Researcher: The target is a DUF86 domain-containing protein from Campylobacterota.

Target sequence: MYPKDELVKLQSAKNKIDTIYAITKRHGGITNALKDIEGQPAILMLLVAISEQFSKLAKKQSLILTNFNQEDIKGLISVRNYIAHDYDGINLSIIEDDLRENMPKVLETINQILENENLI

Starting minibinder: HDEEIFRIYVFKVEGEIELEDGEIIKIQIFILLIIFEDGEIEVFAFAWDKNDDDIDIYVDVVEVIKDDNEAMIRFRIYVDDEVFDLEVWLNLEH

Backbone model:
């Protein structure tokens, strides 16, 4: 249904999102992972990479993005700019809120698309 | 990948790339290396221009070779329509 290059970007984003939550599980929760000297930079790097996948889809005006809440997508793309300035100066409560509130919704939408395409 | 994570490494590598027009770009490459309990490895990398210029930079991880205490990672770096290959050796003893 969707072009393969769009589906590959969502699969890449899903792998990175799943990896974030594996890191948070390793540390006993999102708050603890974001306090960890290794967990924090890993999560921030993965968020940048996820944001970049969605930015590429948005630049091409990809129809696959119509499946998502547009404010959530706008916020996800903006996270990259927020982090890229200097990852040592980031307000971690904003990152934590994103991981608790927005990212699960994004992941659910990705999973529904990929299941409908028989890719998961 | 539902395996438990055994270890996480984060590295920052800095360097310079000279474009065909003579422009020198200072880049940072961030590398996330994850080792799972079953021994499987995932490597994530991305790069950006330290000066935050309006240049698109992205990175593919082409090859990963891991031994006991080190890893070699080969990258293909795309800067606009130019391609660069880079090889790094990472110390895993810390």
């Amino acid at each position: 249904m969707y072009p393969k290059d769009e589906l590959v970007k969502l699969q890449s984003a899903k792998n990175k999102i799943d990896t974030i939550y594996a890191i948070t599980k390793r540390h006993g929760g999102i708050t603890n992972a974001l306090k960890d000297i290794e967990g924090q930079p890993a999560i921030l790097m993965l968020l940048v990479a996820i944001s970049e996948q969605f930015s590429k889809l948005a630049k091409k005006q990809s129809l696959i993005l119509t499946n998502f809440n547009q404010e959530d997508i706008k916020g996800l793309i903006s996270v990259r700019n927020y982090i890229a300035h200097d990852y040592d100066g980031i307000n971690l409560s904003i990152i934590e809120d994103d991981l608790r509130e927005n990212m699960p919704k994004v992941l659910e939408t990705i999973n529904q698309i990929l299941e409908n395409e028989n890719l998961i | 990948h539902d395996e438990e994570i055994f270890r996480i490494y984060v590295f920052k590598v800095e360097g310079e790339i000279e474009l065909e027009d003579g422009e020198i770009i200072k880049i940072q490459i961030f590398i996330l290396l994850i080792i799972f309990e079953d021994g499987e490895i995932e490597v994530f990398a991305f790069a950006w221009d330290k000066n935050d210029d309006d240049i698109d930079i992205y990175v593919d991880v082409v090859e990963v070779i891991k031994d006991d205490n080190e890893a070699m990672i080969r990258f293909r770096i795309y800067v606009d329509d130019e391609v660069f290959d880079l090889e790094v050796w990472l110390n895993l003893e810390h």

All structures and outcomes here are computed, not measured in experiments.

The first variant is F44A, in the binder's third strand, where F44 packs against the target's K16 and L46. What happens?

Modeller: Computed binding goes up, and F44A becomes the incumbent. Alanine only grazes the target, but the binder shifts. Its F36 reaches target T19, and its E42 and D60 form salt bridges with K16 and K56, while F6 loses a backbone hydrogen bond to R26 and I8 loosens from I23. Removing the ring probably lets the sheet settle differently.

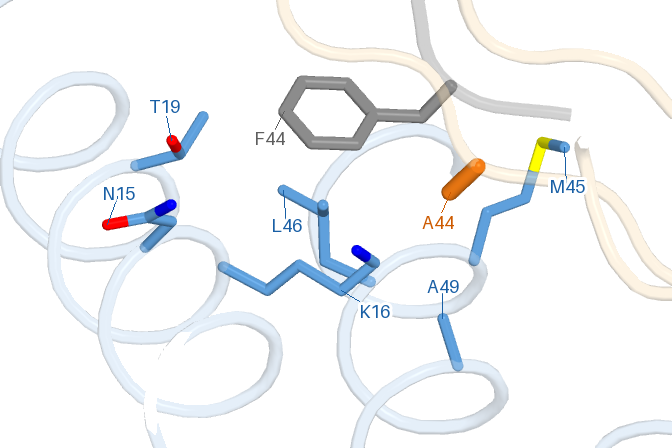
F44A near target K16, M45 and L46, with the old side chain gray, the new one orange and target residues blue. Only one of the repeated predictions is pictured each time, with dashes for its possible hydrogen bonds; the text counts only contacts that most of the models share.

Researcher: What about F36Y, F46W and A47D together? Binder F36 rests on target T19, F46 covers M45 and V48, and A47 brushes R80.

Modeller: The combination is predicted to be very harmful, with no reliable pose. Extra bulk or the new charge could be responsible, but their effects cannot be separated.

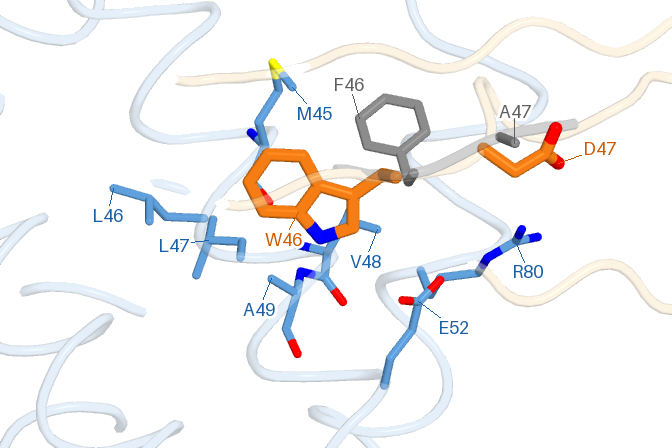
F46W and A47D overlaid on the earlier pose, near target M45, V48 and R80.

Researcher: Binder E42, in strand three, packs against target K16 and forms a salt bridge with it. How does E42Q fare?

Modeller: It is expected to reduce affinity. Glutamine packs and hydrogen-bonds with target T19 instead, while binder F36 loses T19 and D53 gains target H85. These neutral contacts apparently cannot replace the charge pair.

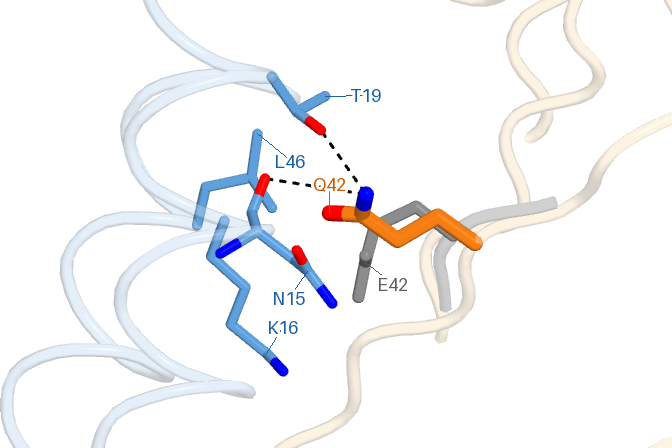
E42Q beside target K16 and T19.

Researcher: And A45H, on the same strand, where the alanine hardly reaches target E52?

Modeller: Computed binding drops sharply, and the placement becomes uncertain. Histidine may not fit within the binder here, though the contacts don't explain the loss.

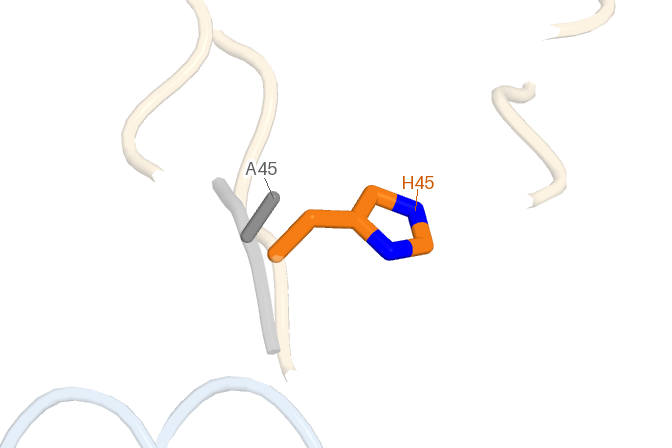
A45H, with no target residue near enough to draw.

Researcher: In strand two, L32 sits against the target's A42, M45 and L46. What does L32F do?

Modeller: It is expected to reduce affinity greatly, leaving no dependable pose. The patch is hydrophobic, but a rigid ring is probably too bulky for it.

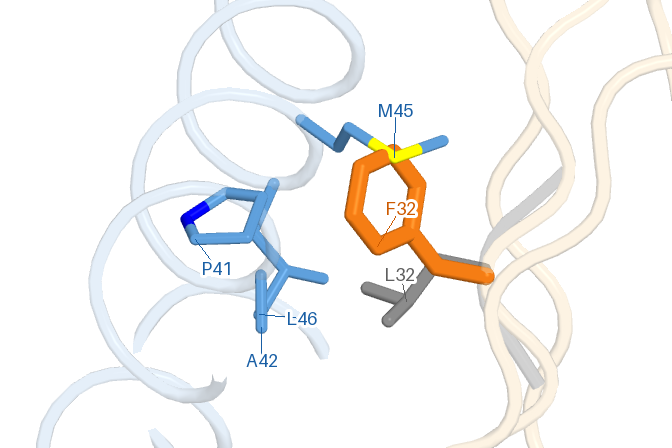
L32F superimposed on the earlier pose, with target A42, M45 and L46.

Researcher: I8A shortens a first-strand residue that lightly touches target I23, R26 and A42. What is the prediction?

Modeller: It comes out as very harmful, and the binder finds no convincing placement. Such light contacts hardly account for that, so isoleucine may also support the binder's own sheet.

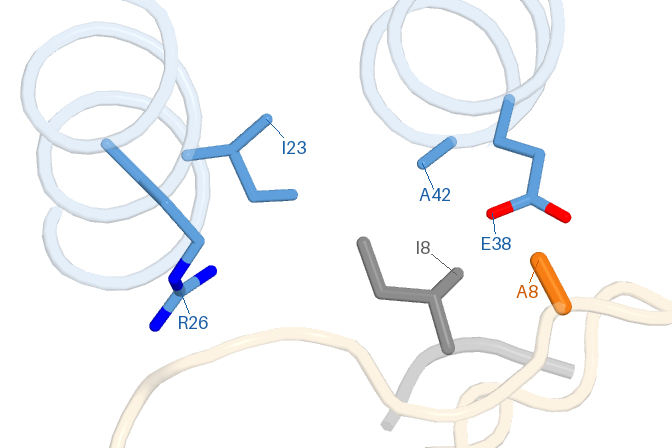
I8A with target I23, R26 and A42.

Researcher: And I8L, replacing that same lightly touching isoleucine?

Modeller: Computed binding goes down, although leucine packs against target I23 and A42. Isoleucine branches next to the backbone, which favors strands, and that may matter more than added contact.

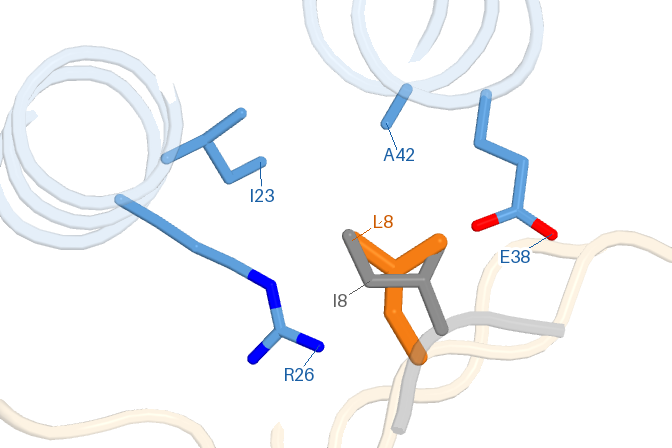
I8L facing target I23 and A42.

Researcher: Back in strand three, F46 lies over target M45 and V48. How about F46M alone?

Modeller: That is predicted to be helpful, so it joins F44A in the incumbent. Methionine keeps both contacts, while binder W48 eases off target A84. A flexible hydrophobic chain may follow this helical surface better than a ring.

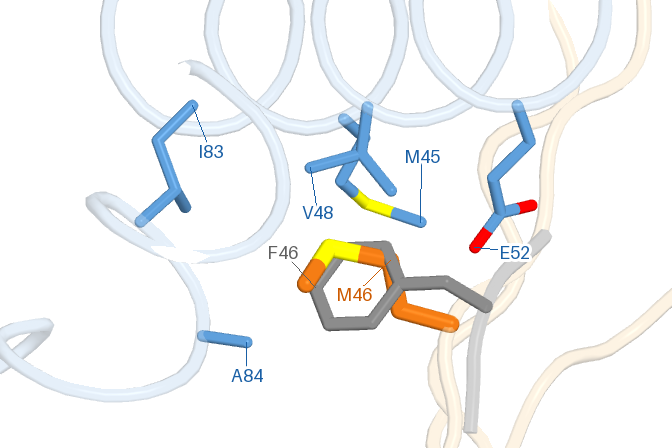
F46M next to target M45 and V48.

Researcher: D60, in the binder's fourth strand, makes a salt bridge with target K56. What follows from D60Q?

Modeller: Predicted affinity falls. Glutamine merely skims K56. Binder A44, M46 and D56 gain contacts with target M45, A84 and H85 respectively, but these seem not to repay the lost charge attraction.

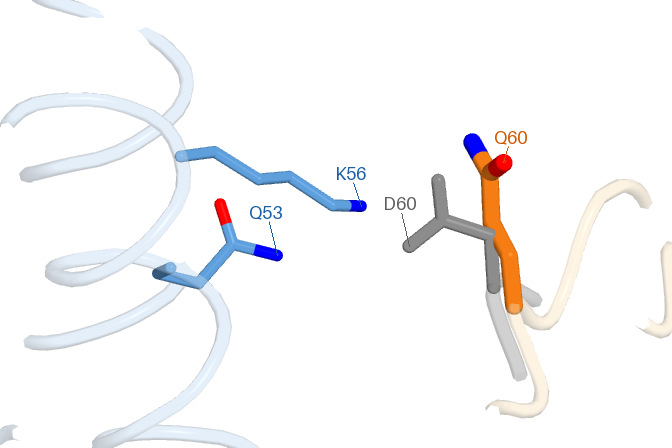
D60Q near target Q53 and K56.

Researcher: Next is E42N. The glutamate now packs on target K16 and T19, still pairing with the lysine's charge.

Modeller: Computed binding goes down steeply. Asparagine holds no lasting contact, and binder F36 leaves T19, although V10 gains target P41. Glutamine lacks only the charge, while asparagine also lacks reach, which may explain the larger loss.

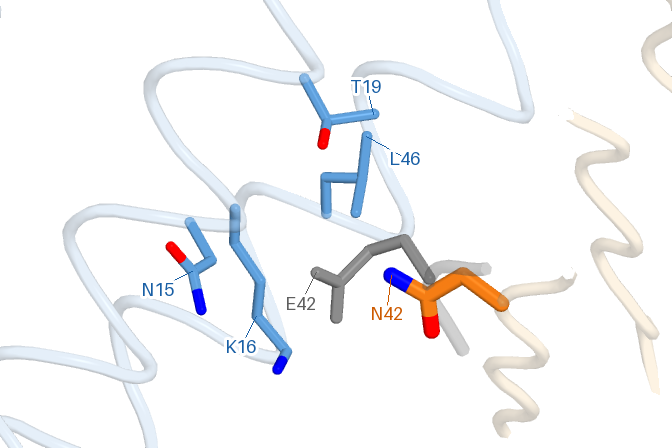
E42N with target N15, K16 and T19.

Researcher: In this incumbent, binder I8 leans against target E38. What about I8K?

Modeller: A large reduction in affinity is expected. Lysine hydrogen-bonds to the backbone of E38 without forming a salt bridge. Like alanine and leucine, it gives up the strand-friendly branching, and it adds a charge near hydrophobic surface.

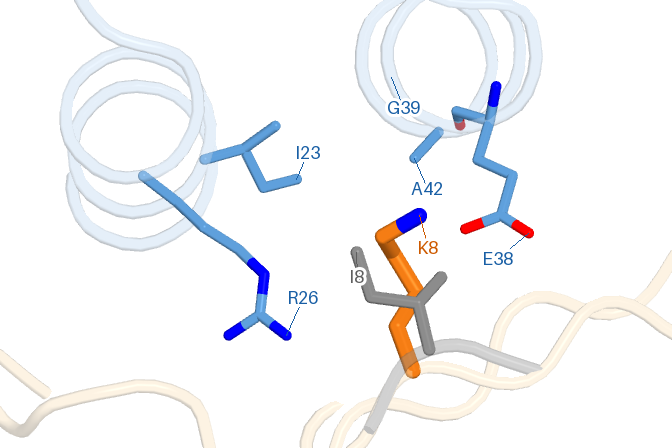
I8K near target I23, R26 and E38.

Researcher: L32F comes up again, now alongside M46, with the leucine still on target A42, M45 and L46. What is the result?

Modeller: It is again predicted to be very harmful, with no settled pose. The slimmer residue at binder position 46 apparently makes no room for this ring.

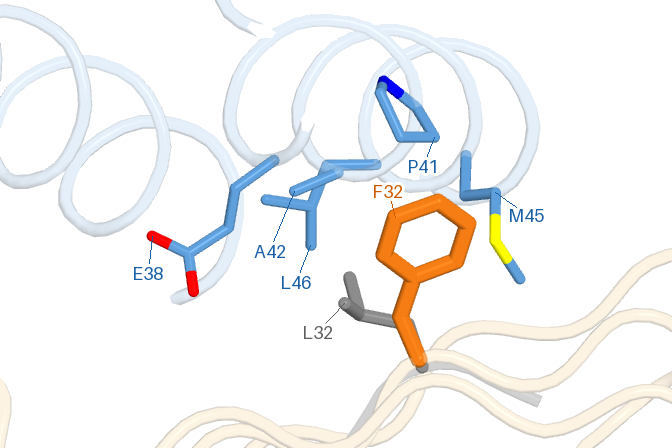
L32F laid over the earlier pose, near target P41, A42, M45 and L46.

Researcher: And L32W, against those same three target residues?

Modeller: Computed binding plunges, and no trustworthy complex emerges. Tryptophan is larger still, consistent with limited space.

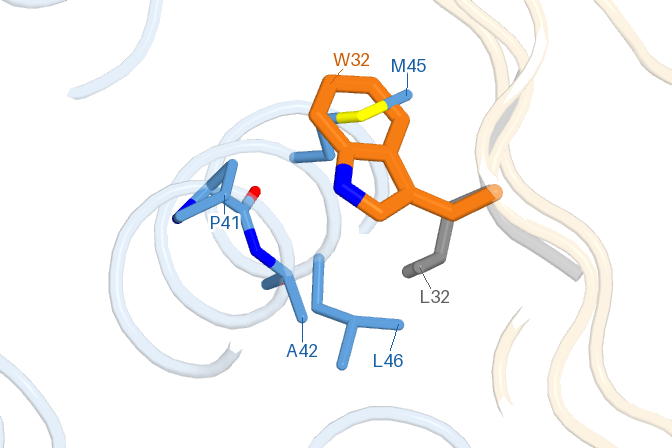
L32W placed on the earlier pose, beside target A42, M45 and L46.

Researcher: How does L32M do on that patch?

Modeller: It is predicted to be harmful, though less so than the rings. Methionine keeps all three contacts, and binder V10, I34 and A44 gain packing, but E42 stops packing on target K16. The longer chain may nudge the binder out of position.

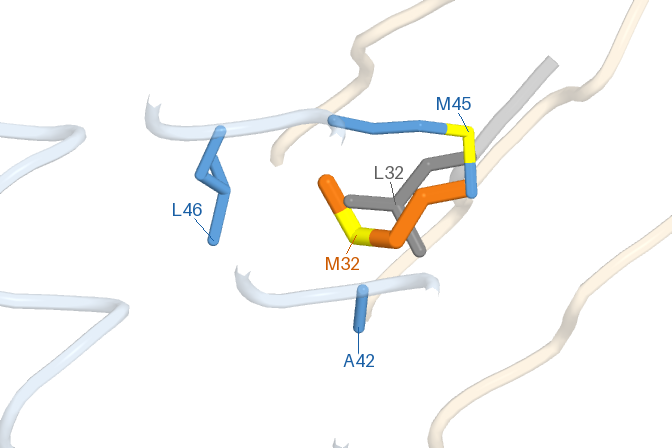
L32M against target A42, M45 and L46.

Researcher: M46Y changes the binder methionine that covers target M45 and V48. Which way does it go?

Modeller: Expected affinity declines. Tyrosine keeps V48 but loses M45. As with the original phenylalanine, a stiff ring seems to fit less well than methionine.

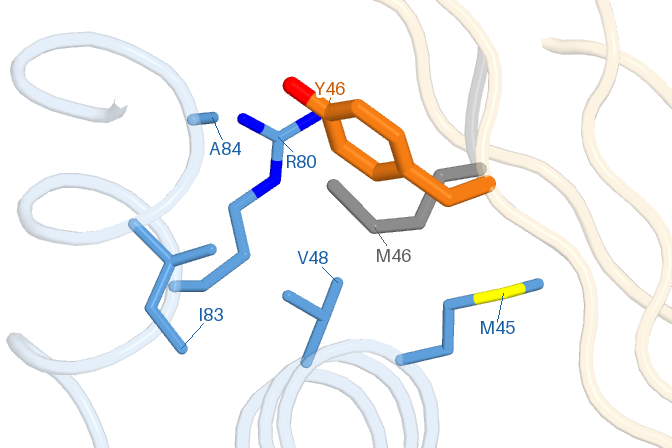
M46Y among target M45, V48, I83 and A84.

Researcher: What of F6E, in strand one, where the phenylalanine makes only glancing contact with target R26?

Modeller: It is predicted to be harmless, with essentially no change, and the incumbent stays. Glutamate also just brushes R26, so opposite charges alone seem to offer little at this edge.

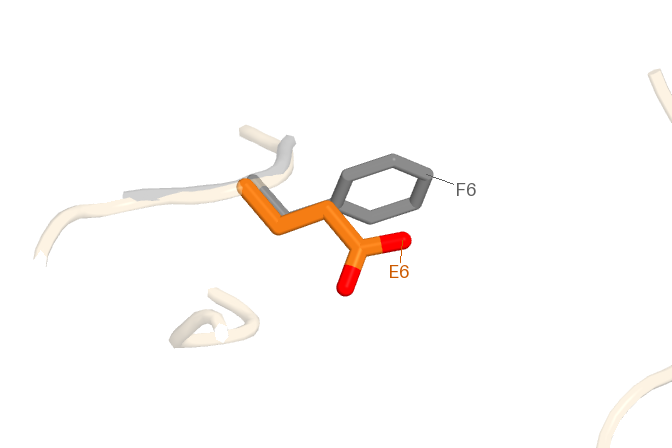
F6E, with no target residue within drawing range.

Researcher: Now consider D2N, L32V and W48Y together. Binder D2, in a loop, has no stable contact, L32 packs on target A42, M45 and L46, and W48 in strand three grazes A84 and Y87.

Modeller: The set is expected to enhance affinity, and all three enter the incumbent. Neither N2 nor Y48 holds a steady contact. V32 keeps A42 and M45, while binder I34 takes over L46, V10 meets P41 and A44 packs on M45. A compact valine may let its neighbors approach, but no single substitution can be credited.

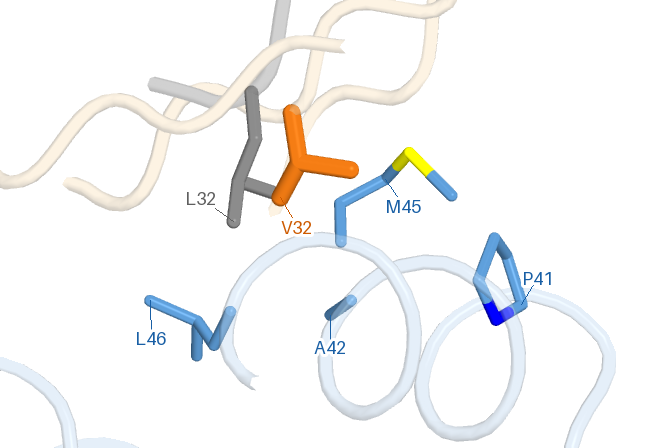
L32V with target P41, A42, M45 and L46.

Researcher: Binder F30, in strand two, packs against target M45. What does F30I give?

Modeller: Computed binding rises, and the incumbent takes on this substitution too. Isoleucine retains M45 and adds target Y87. Its branched shape probably suits both the strand and the space between those side chains.

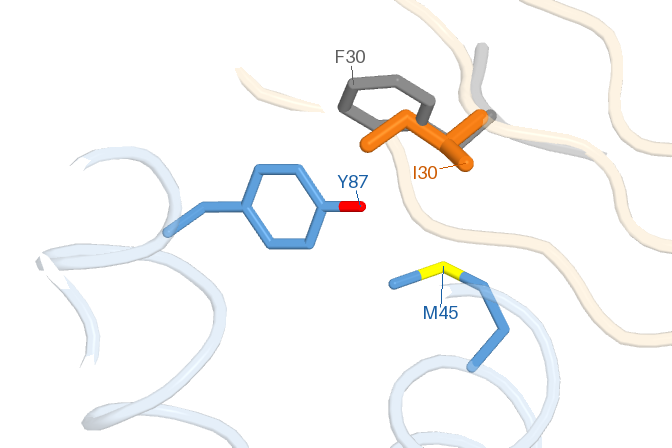
F30I with target M45 and Y87.

Researcher: And K50I, in a binder loop where the lysine scarcely meets target D88?

Modeller: Predicted binding is about the same, so it is not adopted. Isoleucine makes no persistent contact, suggesting that the lysine's charge contributes little.

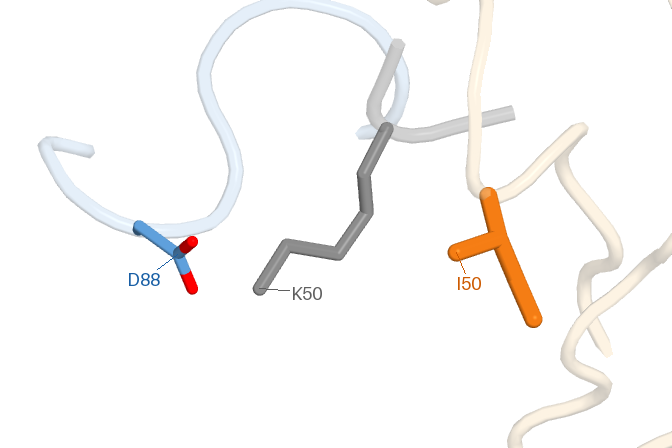
K50I near target D88.

Researcher: Which design comes out best overall?

Modeller: The one carrying D2N, F30I, L32V, F44A, F46M and W48Y. Its predicted binding is far better than the starting design's, and its modelled interface is confident.

Final sequence: HNEEIFRIYVFKVEGEIELEDGEIIKIQIIIVLIIFEDGEIEVAAMAYDKNDDDIDIYVDVVEVIKDDNEAMIRFRIYVDDEVFDLEVWLNLEH

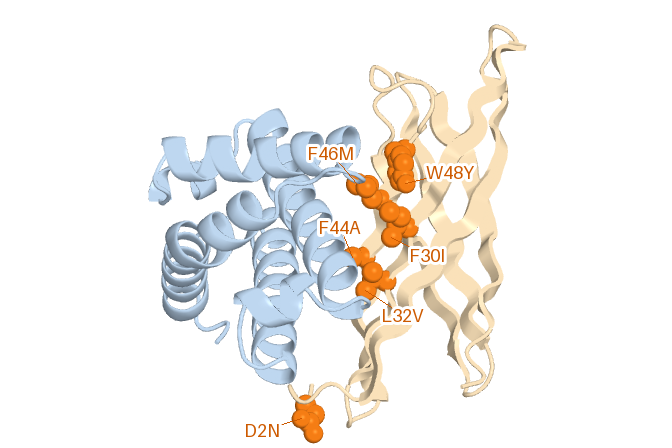
The final complex, with the target pale blue, the binder pale orange and changed side chains as orange spheres.

Researcher: What does this target want from a binder?

Modeller: The predictions favor a sheet of modestly sized hydrophobic side chains over the target's A42, M45, L46 and V48. On the binder, that means isoleucine at 30, a compact branched residue at 32, alanine at 44 and flexible methionine at 46. Isoleucine is preferred at 8, near target I23, with binder I5, V10, I34 and F36 extending the packing.

Around that patch, they favor acidic side chains at binder positions 42 and 60, paired with target K16 and K56. The final model also ties binder D56, I57 and Y58 to target R80, though those positions are untested. They argue against aromatic rings at binder positions 30, 32, 44 and 46, histidine at 45, replacing I8, and neutralizing either E42 or D60.